The target is a winged helix-turn-helix transcriptional regulator from Candidatus Methanarcanum hacksteinii. The site on it spans the end of a helix, the adjoining strands and loops, and the tail of the chain.

Target sequence: MELPATRSIHEGLDFEIVNKMESNPKITRTELASDLGVAESTISNHISSLIADGYIAREGSKKTGVWVILRK

The binder is a nanobody of 119 residues, which starts as: QVQLAETGGGLVQPGGARTLSCAASESITIFQLLGWYRQAPGKPRELVAEISNKGDPEYGDSLKGRFTISRDNAANTVNLQMNNLAPEDTALYYCNAKLATAERLSEYWGQGTQVTVSS

In silico complex, binder last:
């Protein structure tokens, strides 16, 4: 068993979060939680991981910013 | 502020190889993404290669496996090995670094280093 050679988002909650951000760059954590049927804390944890791994970022101000997809 | 400095450009013959290096004024470990872009005259800037803080590379579609990106934490550089160069690879090559947080994206560019492929 080898370690993953690539880290791509193909399925699961990360995939759904990134797709919604791509379709609606101003989507909030609350909207994501409602749309995907999970707790906001779950959304926040996944967002933190996605940022740390270089998949998404926030651009602009924290109130008026948008999600930017850096990688898929 | 972060500064990026590219080295390794110059004139190279078709079929040749060249390594570009980018040094950063901050530790390269702070960036989520480090990479190389290029721009040829009259063309838009395009991704050449990009590597994540976990070492996962991504390459531009047109490179046909000829280019390899790597990071060297000890040297504090991100490097681009270019093989089997063709005139179509002639461009100004830019180092790029992305610092991503939940509140902002900061993007940094080097001044560029010219690679010219000609006979």
């Amino acid at each position: 068993m080898e370690l993953p050679a690539t880290r791509s988002i193909h399925e699961g909650l990360d995939f759904e979060i990134v797709n919604k951000m791509e379709s609606n760059p101003k989507i909030t954590r609350t909207e994501l939680a409602s749309d995907l049927g999970v707790a906001e804390s779950t959304i926040s944890n996944h967002i933190s991981s996605l940022i740390a791994d270089g998949y998404i970022a926030r651009e602009g101000s924290k109130k008026t910013g948008v999600w930017v997809i850096l990688r898929k | 502020q972060v500064q990026l400095a590219e080295t390794g450009g110059g004139l190279v013959q078709p079929g040749g190889a060249r390594t570009l290096s980018c040094a950063a004024s901050e530790s390269i470990t702070i960036f989520q993404l480090l990479g190389w872009y290029r721009q040829a005259p009259g063309k838009p800037r395009e991704l050449v290669a990009e590597i994540s803080n976990k070492g996962d590379p991504e390459y531009g579609d047109s490179l046909k496996g000829r280019f390899t990106i790597s990071r060297d934490n000890a040297a504090n550089t991100v490097n681009l090995q270019m093989n089997n160069l063709a005139p179509e690879d002639t461009a100004l090559y830019y180092c790029n670094a992305k610092l991503a947080t939940a509140e902002r994206l900061s993007e940094y560019w080097g001044q560029g280093t010219q690679v010219t492929v000609s006979s």

Every structure and every effect on binding described here is predicted by computer, not measured. Residues are numbered sequentially along each chain, without an antibody numbering scheme. Target residues are always labelled as such, and all others belong to the nanobody.

At the start, Gln32 and Leu33 in the first binding loop, CDR1, lie over target Gly54. In CDR2, Glu50, Asp56 and Glu58 gather around target Arg71, while Lys54 pairs with target Asp53. CDR3 forms backbone hydrogen bonds with target Arg58. Each mutant is made from, and compared with, the parent sequence, meaning the best design so far.

## Mutant 1: positions 52 and 58

What do Ser52Asn and Glu58Ile, both in CDR2, do to predicted binding?

They improve it, and both enter the parent sequence. Ser52 only grazes the target, whereas Asn52 hydrogen-bonds to the backbone of target Asp53 and rests against target Arg71. Ile58 trades a salt bridge with that arginine for packing. Together these gains seem to outweigh contacts lost at Glu50, Asn53 and Ala100.

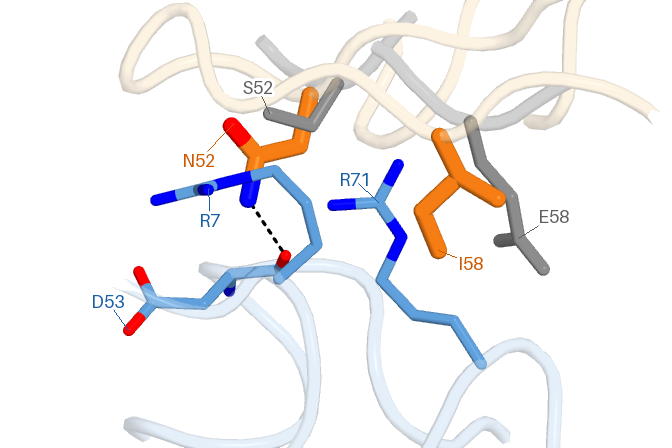
Ser52Asn and Glu58Ile near target Asp53 and Arg71, with old side chains gray, new ones orange and target residues blue. Throughout, dashed lines are the polar contacts of just the one model drawn; only those that persist from model to model count as bonds in the text.

## Mutant 2: positions 58 and 105

How do the conservative substitutions Ile58Val and Leu105Ile fare?

The mutant ranks lower. Val58 still touches target Arg71, and in CDR3, Ile105 keeps target Ala57 but exchanges target Leu70 for target Val68. Shortening a side chain or moving its branch may loosen the fit even when the chemistry stays hydrophobic.

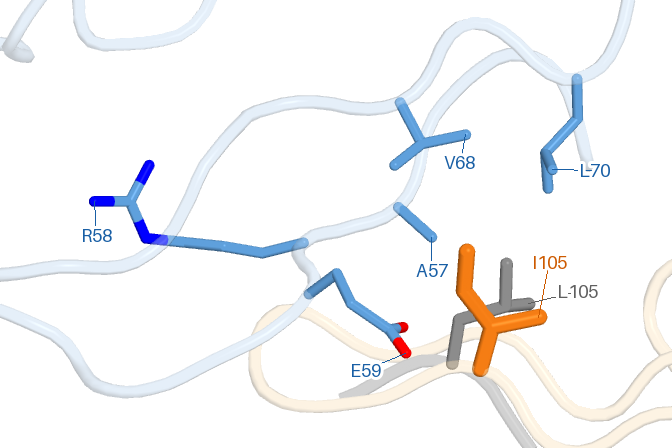
Leu105Ile beside target Ala57, Val68 and Leu70.

## Mutant 3: positions 50 and 101

What follows from Glu50Pro in CDR2 with Thr101Asp in CDR3?

Predicted binding is greatly reduced, and the mutant cannot be placed reliably. In the parent, Glu50 forms a salt bridge with target Arg71, and Thr101 pairs its backbone with target Arg58. Proline removes both a charge and a backbone hydrogen-bond donor, a plausible cost, though aspartate may contribute.

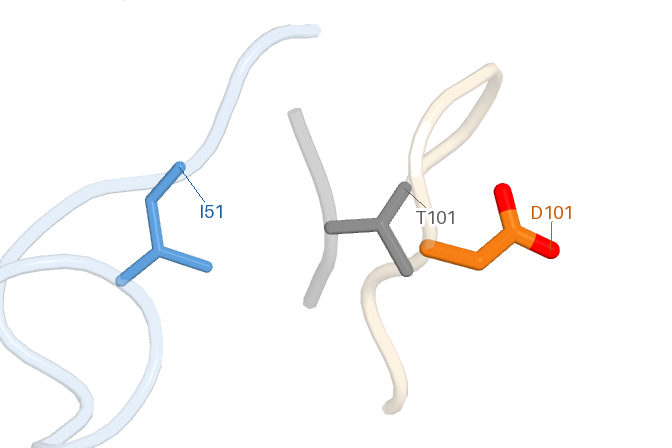
Thr101Asp near target Ile51, with the mutant laid onto the parent's pose.

## Mutant 4: positions 52 and 105

Asn52Gln and Leu105Trp both enlarge a side chain; what is the effect?

This is a far poorer predicted binder. Gln52 keeps the asparagine's contacts and adds hydrogen bonds to target Arg7, Tyr55 and Arg71. Trp105 extends the leucine's packing to target Glu59 and Val68. Lys54, however, loses its packing and salt bridge with target Asp53. That loss may matter, but the contacts do not readily explain so large a drop.

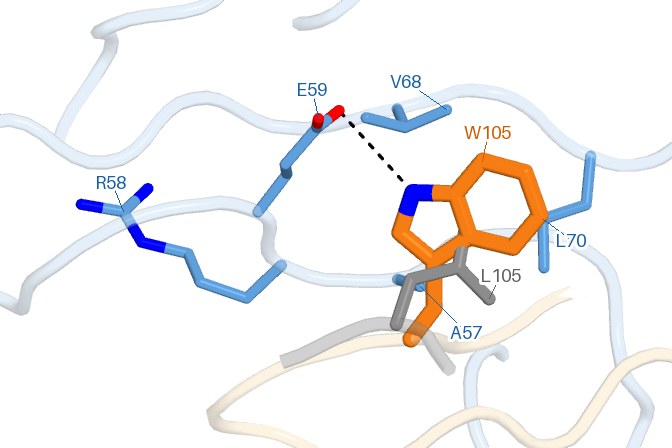
Leu105Trp among target Ala57, Glu59, Val68 and Leu70.

## Mutant 5: positions 33 and 56

Where does a mutant with Leu33Ser and Asp56Glu rank?

It ranks far worse. Leu33 nestles against target Gly54, Leu70 and Arg71, while the small, polar serine makes no lasting contact. Glu56 gains a hydrogen bond to target Tyr55 and a salt bridge with target Arg71, and CDR3 contacts rearrange. The new polar links apparently cannot replace the leucine's packing.

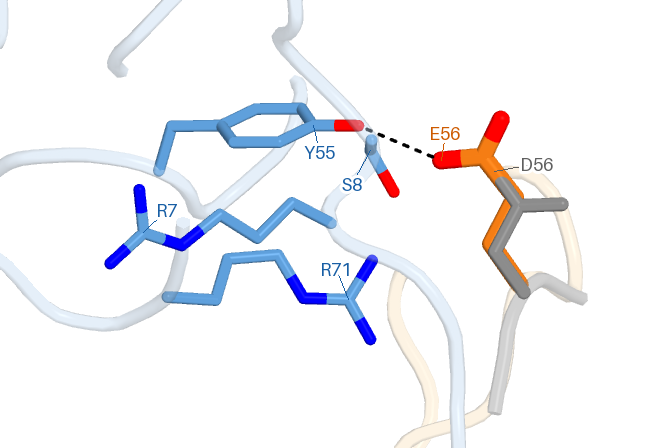
Asp56Glu beside target Tyr55 and Arg71.

## Mutant 6: positions 33 and 58

Is the nanobody more or less likely to bind with Leu33Glu and Ile58Trp?

It is much less likely to bind, by the model, and no dependable complex emerges. Glutamate brings a charge to where leucine meets target Leu70, and tryptophan adds bulk where isoleucine meets target Arg71. Either could be responsible.

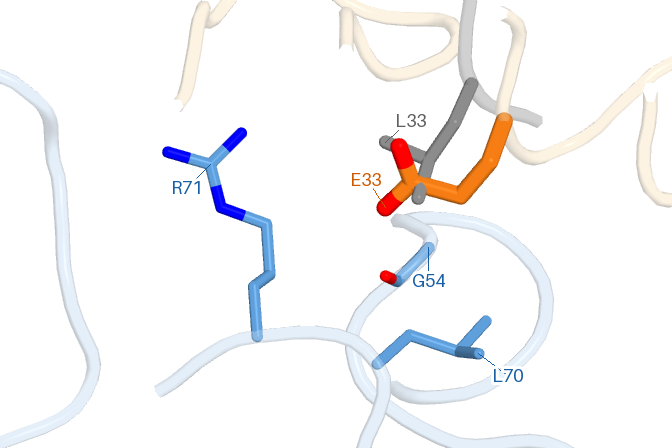
Leu33Glu near target Gly54, Leu70 and Arg71.

## Mutant 7: positions 57 and 100

What happens when Pro57Lys and Ala100Arg add positive charges?

The design ranks far lower, with an uncertain placement. In the parent, Pro57 just brushes target Arg71, and Ala100 sits loosely by target Ile51, Ile56, Ala57 and Leu70. Lysine may be repelled by the target's arginine, and a long, charged side chain may suit that hydrophobic patch poorly.

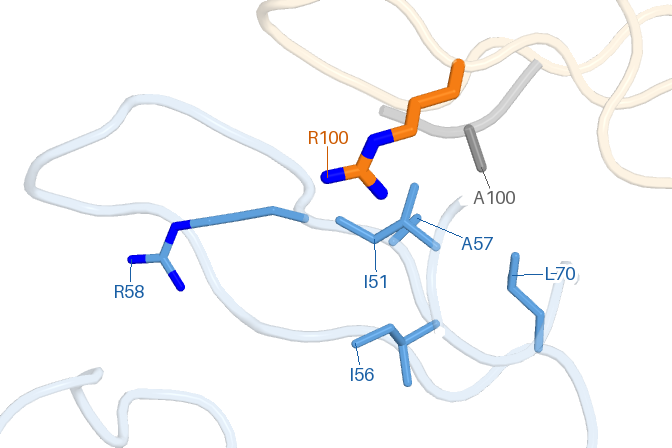
Ala100Arg near target Ile51, Ala57 and Leu70, overlaid on the parent's pose.

## Mutant 8: positions 51 and 53

How does CDR2 respond to Ile51Val and Asn53Asp?

Predicted binding falls sharply, leaving no trustworthy pose. The nanobody's Ile51 and Asn53 only skim target Arg71 and Ala52, respectively, so their contacts do not explain this. Repulsion between the new aspartate and target Asp53 is one possibility.

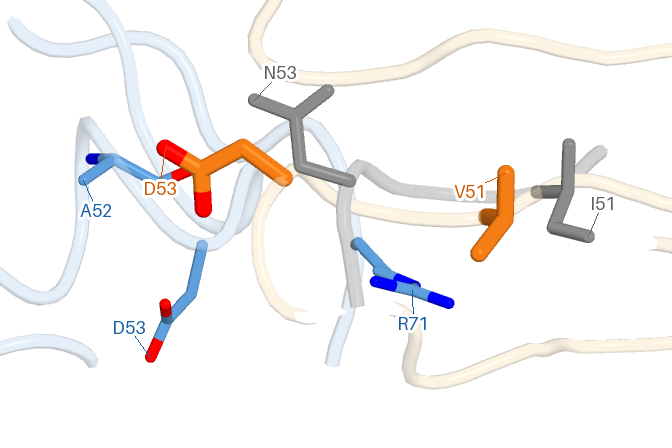
Asn53Asp and Ile51Val near target Ala52, Asp53 and Arg71.

## Mutant 9: positions 100 and 101

What comes of Ala100Ile and Thr101Asn, neighbours in CDR3?

Predicted binding is essentially unchanged, and the parent sequence stays. Ile100 settles against target Ile51, Ala57 and Leu70, which alanine hardly reaches, and Glu103 gains a salt bridge with target Arg29. Positions 101 and 104, however, lose their backbone bonds to target Arg58. Gains and losses appear to cancel.

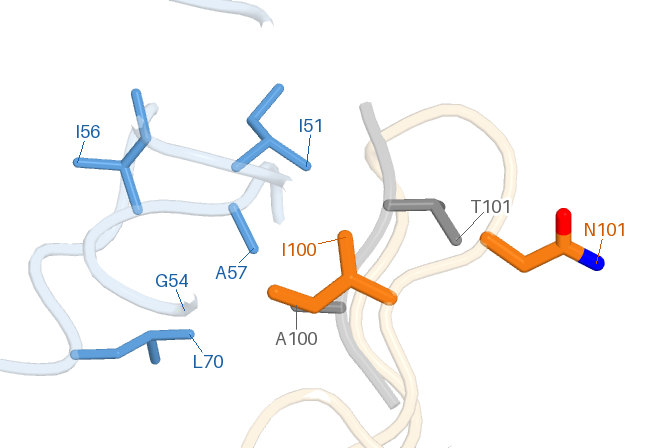
Ala100Ile and Thr101Asn beside target Ile51, Ala57 and Leu70.

## Mutant 10: positions 52 and 101

How does Asn52Ser, a return to the starting residue, fare alongside Thr101Glu?

The pair gives a poorer predicted binder. Serine lacks the asparagine's hydrogen bond to target Asp53, and Glu101 gives up the backbone bond to target Arg58 for a glancing contact with target Ile51. Both losses could count.

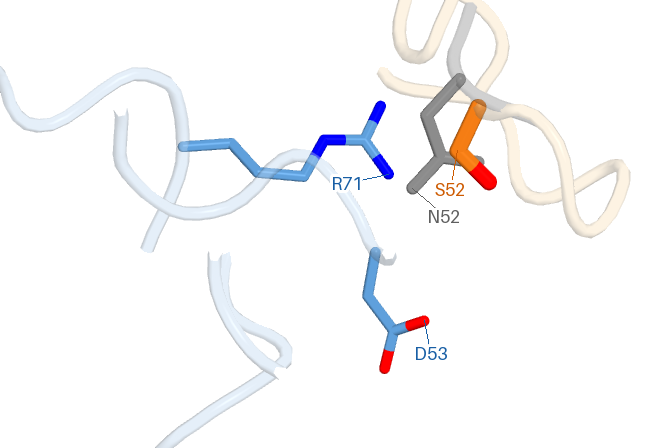
Asn52Ser beside target Asp53 and Arg71.

## Mutant 11: positions 33 and 104

What is the effect of combining Leu33Ser with Arg104Lys?

Predicted binding is strongly reduced, and the model finds no convincing arrangement. Arg104 holds target Arg58 through its backbone, which lysine could in principle also do. Losing the leucine's packing is the likelier cause, given mutants 5 and 6, although it is not tested alone.

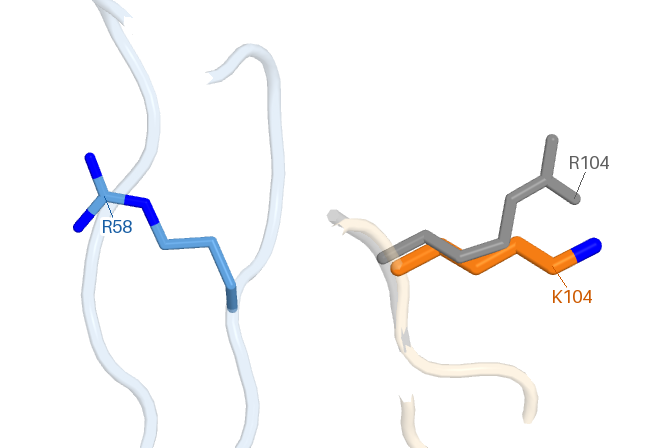
Arg104Lys next to target Arg58.

## Mutant 12: positions 57 and 100

How do Pro57Glu and Ala100Trp compare with the parent?

The mutant ranks far worse, and its position on the target is unresolved. Both original residues touch the target only lightly, but that need not mean there is much room. Tryptophan may be too large for the patch around target Ile51 that accepts isoleucine.

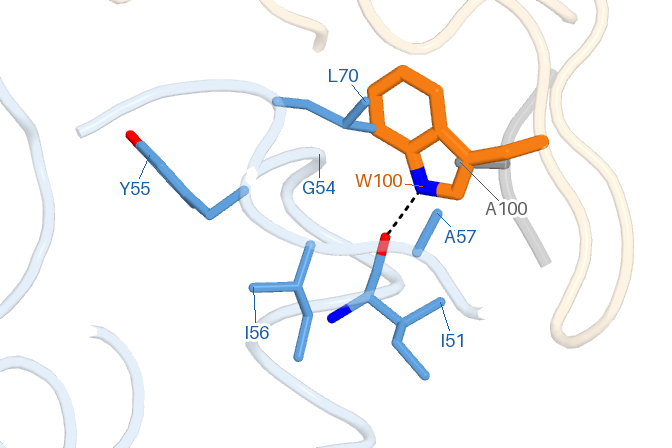
Ala100Trp among target Ile51, Ile56, Ala57 and Leu70.

## Mutant 13: positions 57 and 100

What if Pro57Glu comes with Ala100Gln instead?

This ranks lower than the parent. Glu57, like proline, scarcely reaches target Arg71. Gln100 adds packing around target Ile51 and bonds to the backbone of target Arg58, but Thr101 and Arg104 lose their bonds there. Glu50 also loses its salt bridge, though Glu103 gains one. The drop is smaller than in mutant 12, so in this background glutamine is better tolerated than tryptophan.

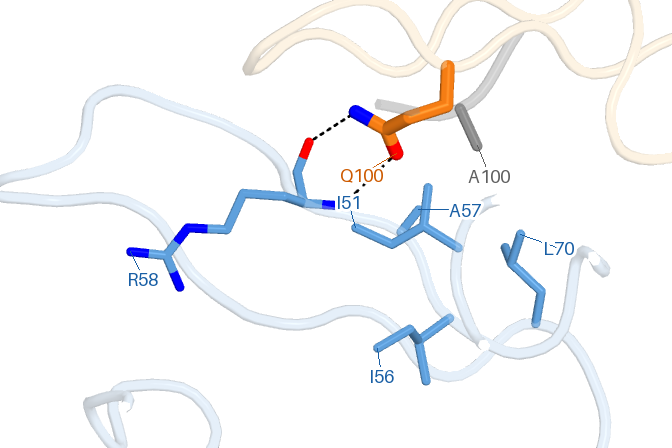
Ala100Gln beside target Ile51, Ala57 and Arg58.

## Mutant 14: positions 33 and 58

What does the model make of Leu33Tyr with Ile58Thr?

It finds the mutant far less likely to bind and cannot place it with confidence. Tyrosine may crowd the leucine's seat on target Gly54 and Leu70, while threonine offers target Arg71 less hydrophobic surface than isoleucine. Small, charged and aromatic replacements for Leu33 all accompany large drops, suggesting that both shape and hydrophobicity matter.

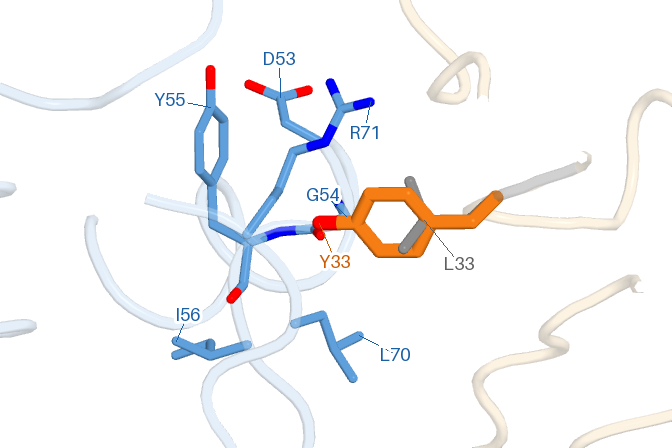
Leu33Tyr near target Gly54, Leu70 and Arg71, superimposed on the parent's pose.

## Mutant 15: positions 57 and 102

Which way do Pro57Ile and Ala102Glu move the ranking?

The mutant ranks higher and becomes the parent sequence. Where Ala102 makes only faint contact, Glu102 forms a salt bridge with target Arg29, hydrogen-bonds to target Ser48 and leans on target Ile51. Ile57 stays peripheral, like proline, while Glu50 regains a backbone hydrogen bond to target Arg71. Charge pairing is a plausible reason, but the substitutions' effects cannot be separated.

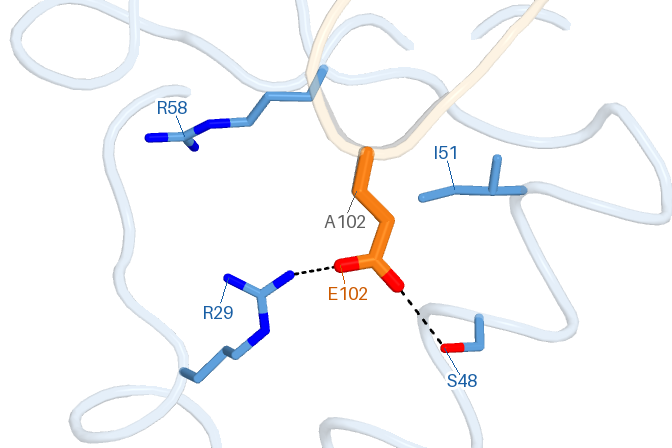
Ala102Glu beside target Arg29, Ser48 and Ile51.

## Mutant 16: positions 55 and 101

What do Gly55Met and Thr101Glu do to this new parent?

They reduce predicted binding. Neither glycine nor methionine at 55 holds the target, though replacing a flexible glycine could strain CDR2. As in mutant 10, Glu101 loses the backbone bond to target Arg58, with little in return.

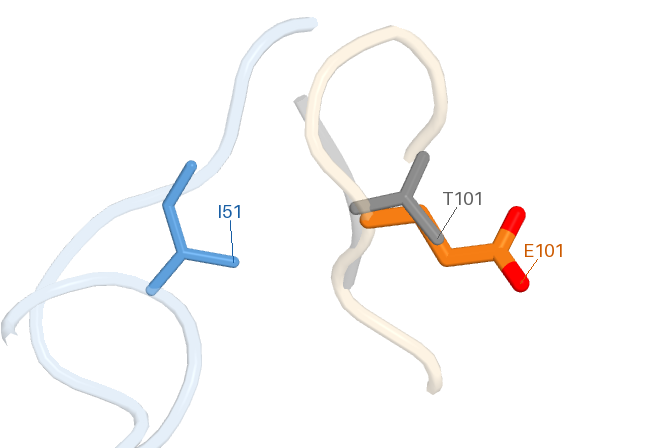
Thr101Glu near target Ile51.

## Mutant 17: positions 50 and 53

What results from Glu50Gly together with Asn53Asp?

The result is a much poorer predicted binder, with no reliable pose. Glycine cannot make the glutamate's salt bridge with target Arg71. Asn53 has just a slight contact with target Ala52, but aspartate there also accompanies the drop in mutant 8, so both substitutions are suspect.

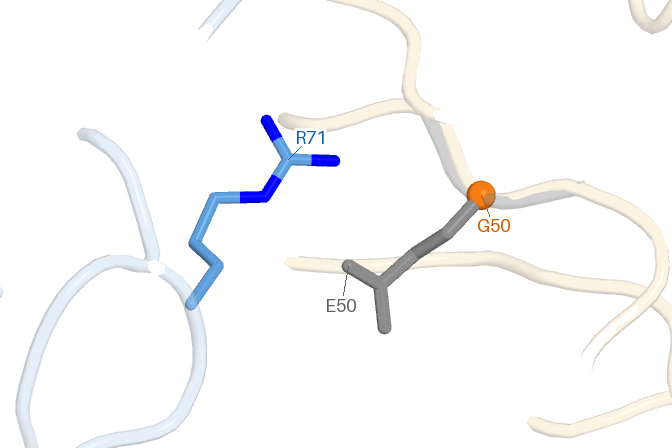
Glu50Gly near target Arg71, with the mutant set onto the parent's pose.

## Mutant 18: positions 101 and 104

How does a more hydrophobic CDR3, with Thr101Val and Arg104Leu, perform?

Predicted binding is improved, and both substitutions are kept. Both positions give up backbone bonds to target Arg58: Val101 has no persistent contact, while Leu104 lies against target Arg58 and Ser61. Glu103 now makes the backbone bond, and takes over from Glu102 at target Arg29 and Ile51. The loop seems to settle into a different fit.

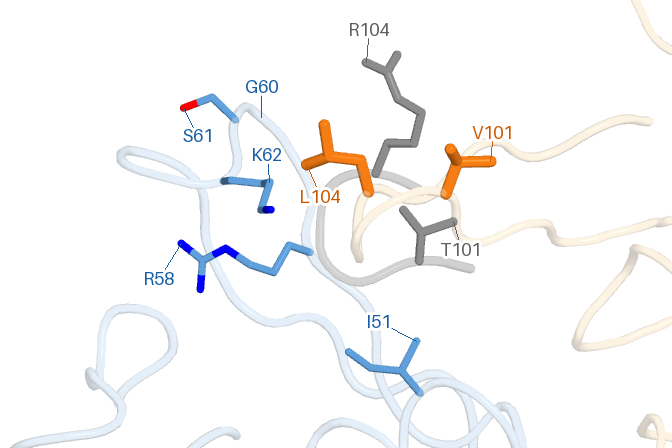
Arg104Leu and Thr101Val near target Ile51, Arg58 and Ser61.

## The resulting design

Mutant 18 is the best overall, ranking far above the start with a confidently predicted interface. It carries Ser52Asn, Pro57Ile, Glu58Ile, Thr101Val, Ala102Glu and Arg104Leu.

Its sequence is: QVQLAETGGGLVQPGGARTLSCAASESITIFQLLGWYRQAPGKPRELVAEINNKGDIIYGDSLKGRFTISRDNAANTVNLQMNNLAPEDTALYYCNAKLAVEELLSEYWGQGTQVTVSS

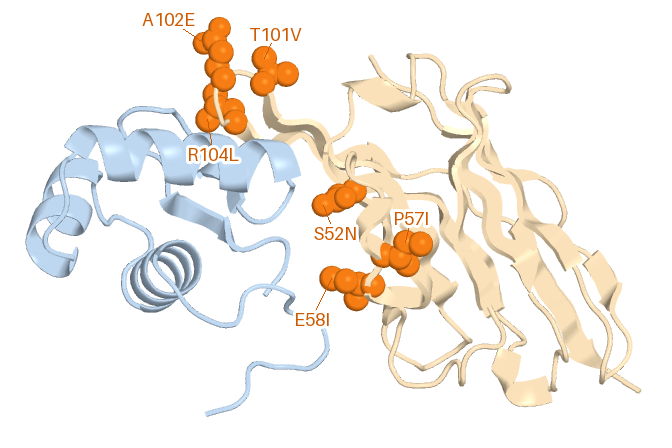
The whole final complex, with the target pale blue, the nanobody pale orange and side chains that differ from the start as orange spheres.

## What this target wants

Because substitutions come in pairs, preferences at single positions are inferences. The predictions favor leucine at 33, against target Gly54, Leu70 and Arg71. Around that arginine they favor an acid at 50, a backbone bond from Asp56 and isoleucine at 58. Target Asp53 is best met by the short amide of Asn52 and the positive charge of Lys54.

In CDR3, they favor backbone pairing with target Arg58, an acid within reach of target Arg29, and leucines at 104 and 105 for packing. They disfavor replacing Leu33 or Glu50, placing acids at 53 or 101, and putting arginine or tryptophan at 100. Extra contacts alone are no sign of better predicted binding, especially when they displace existing ones.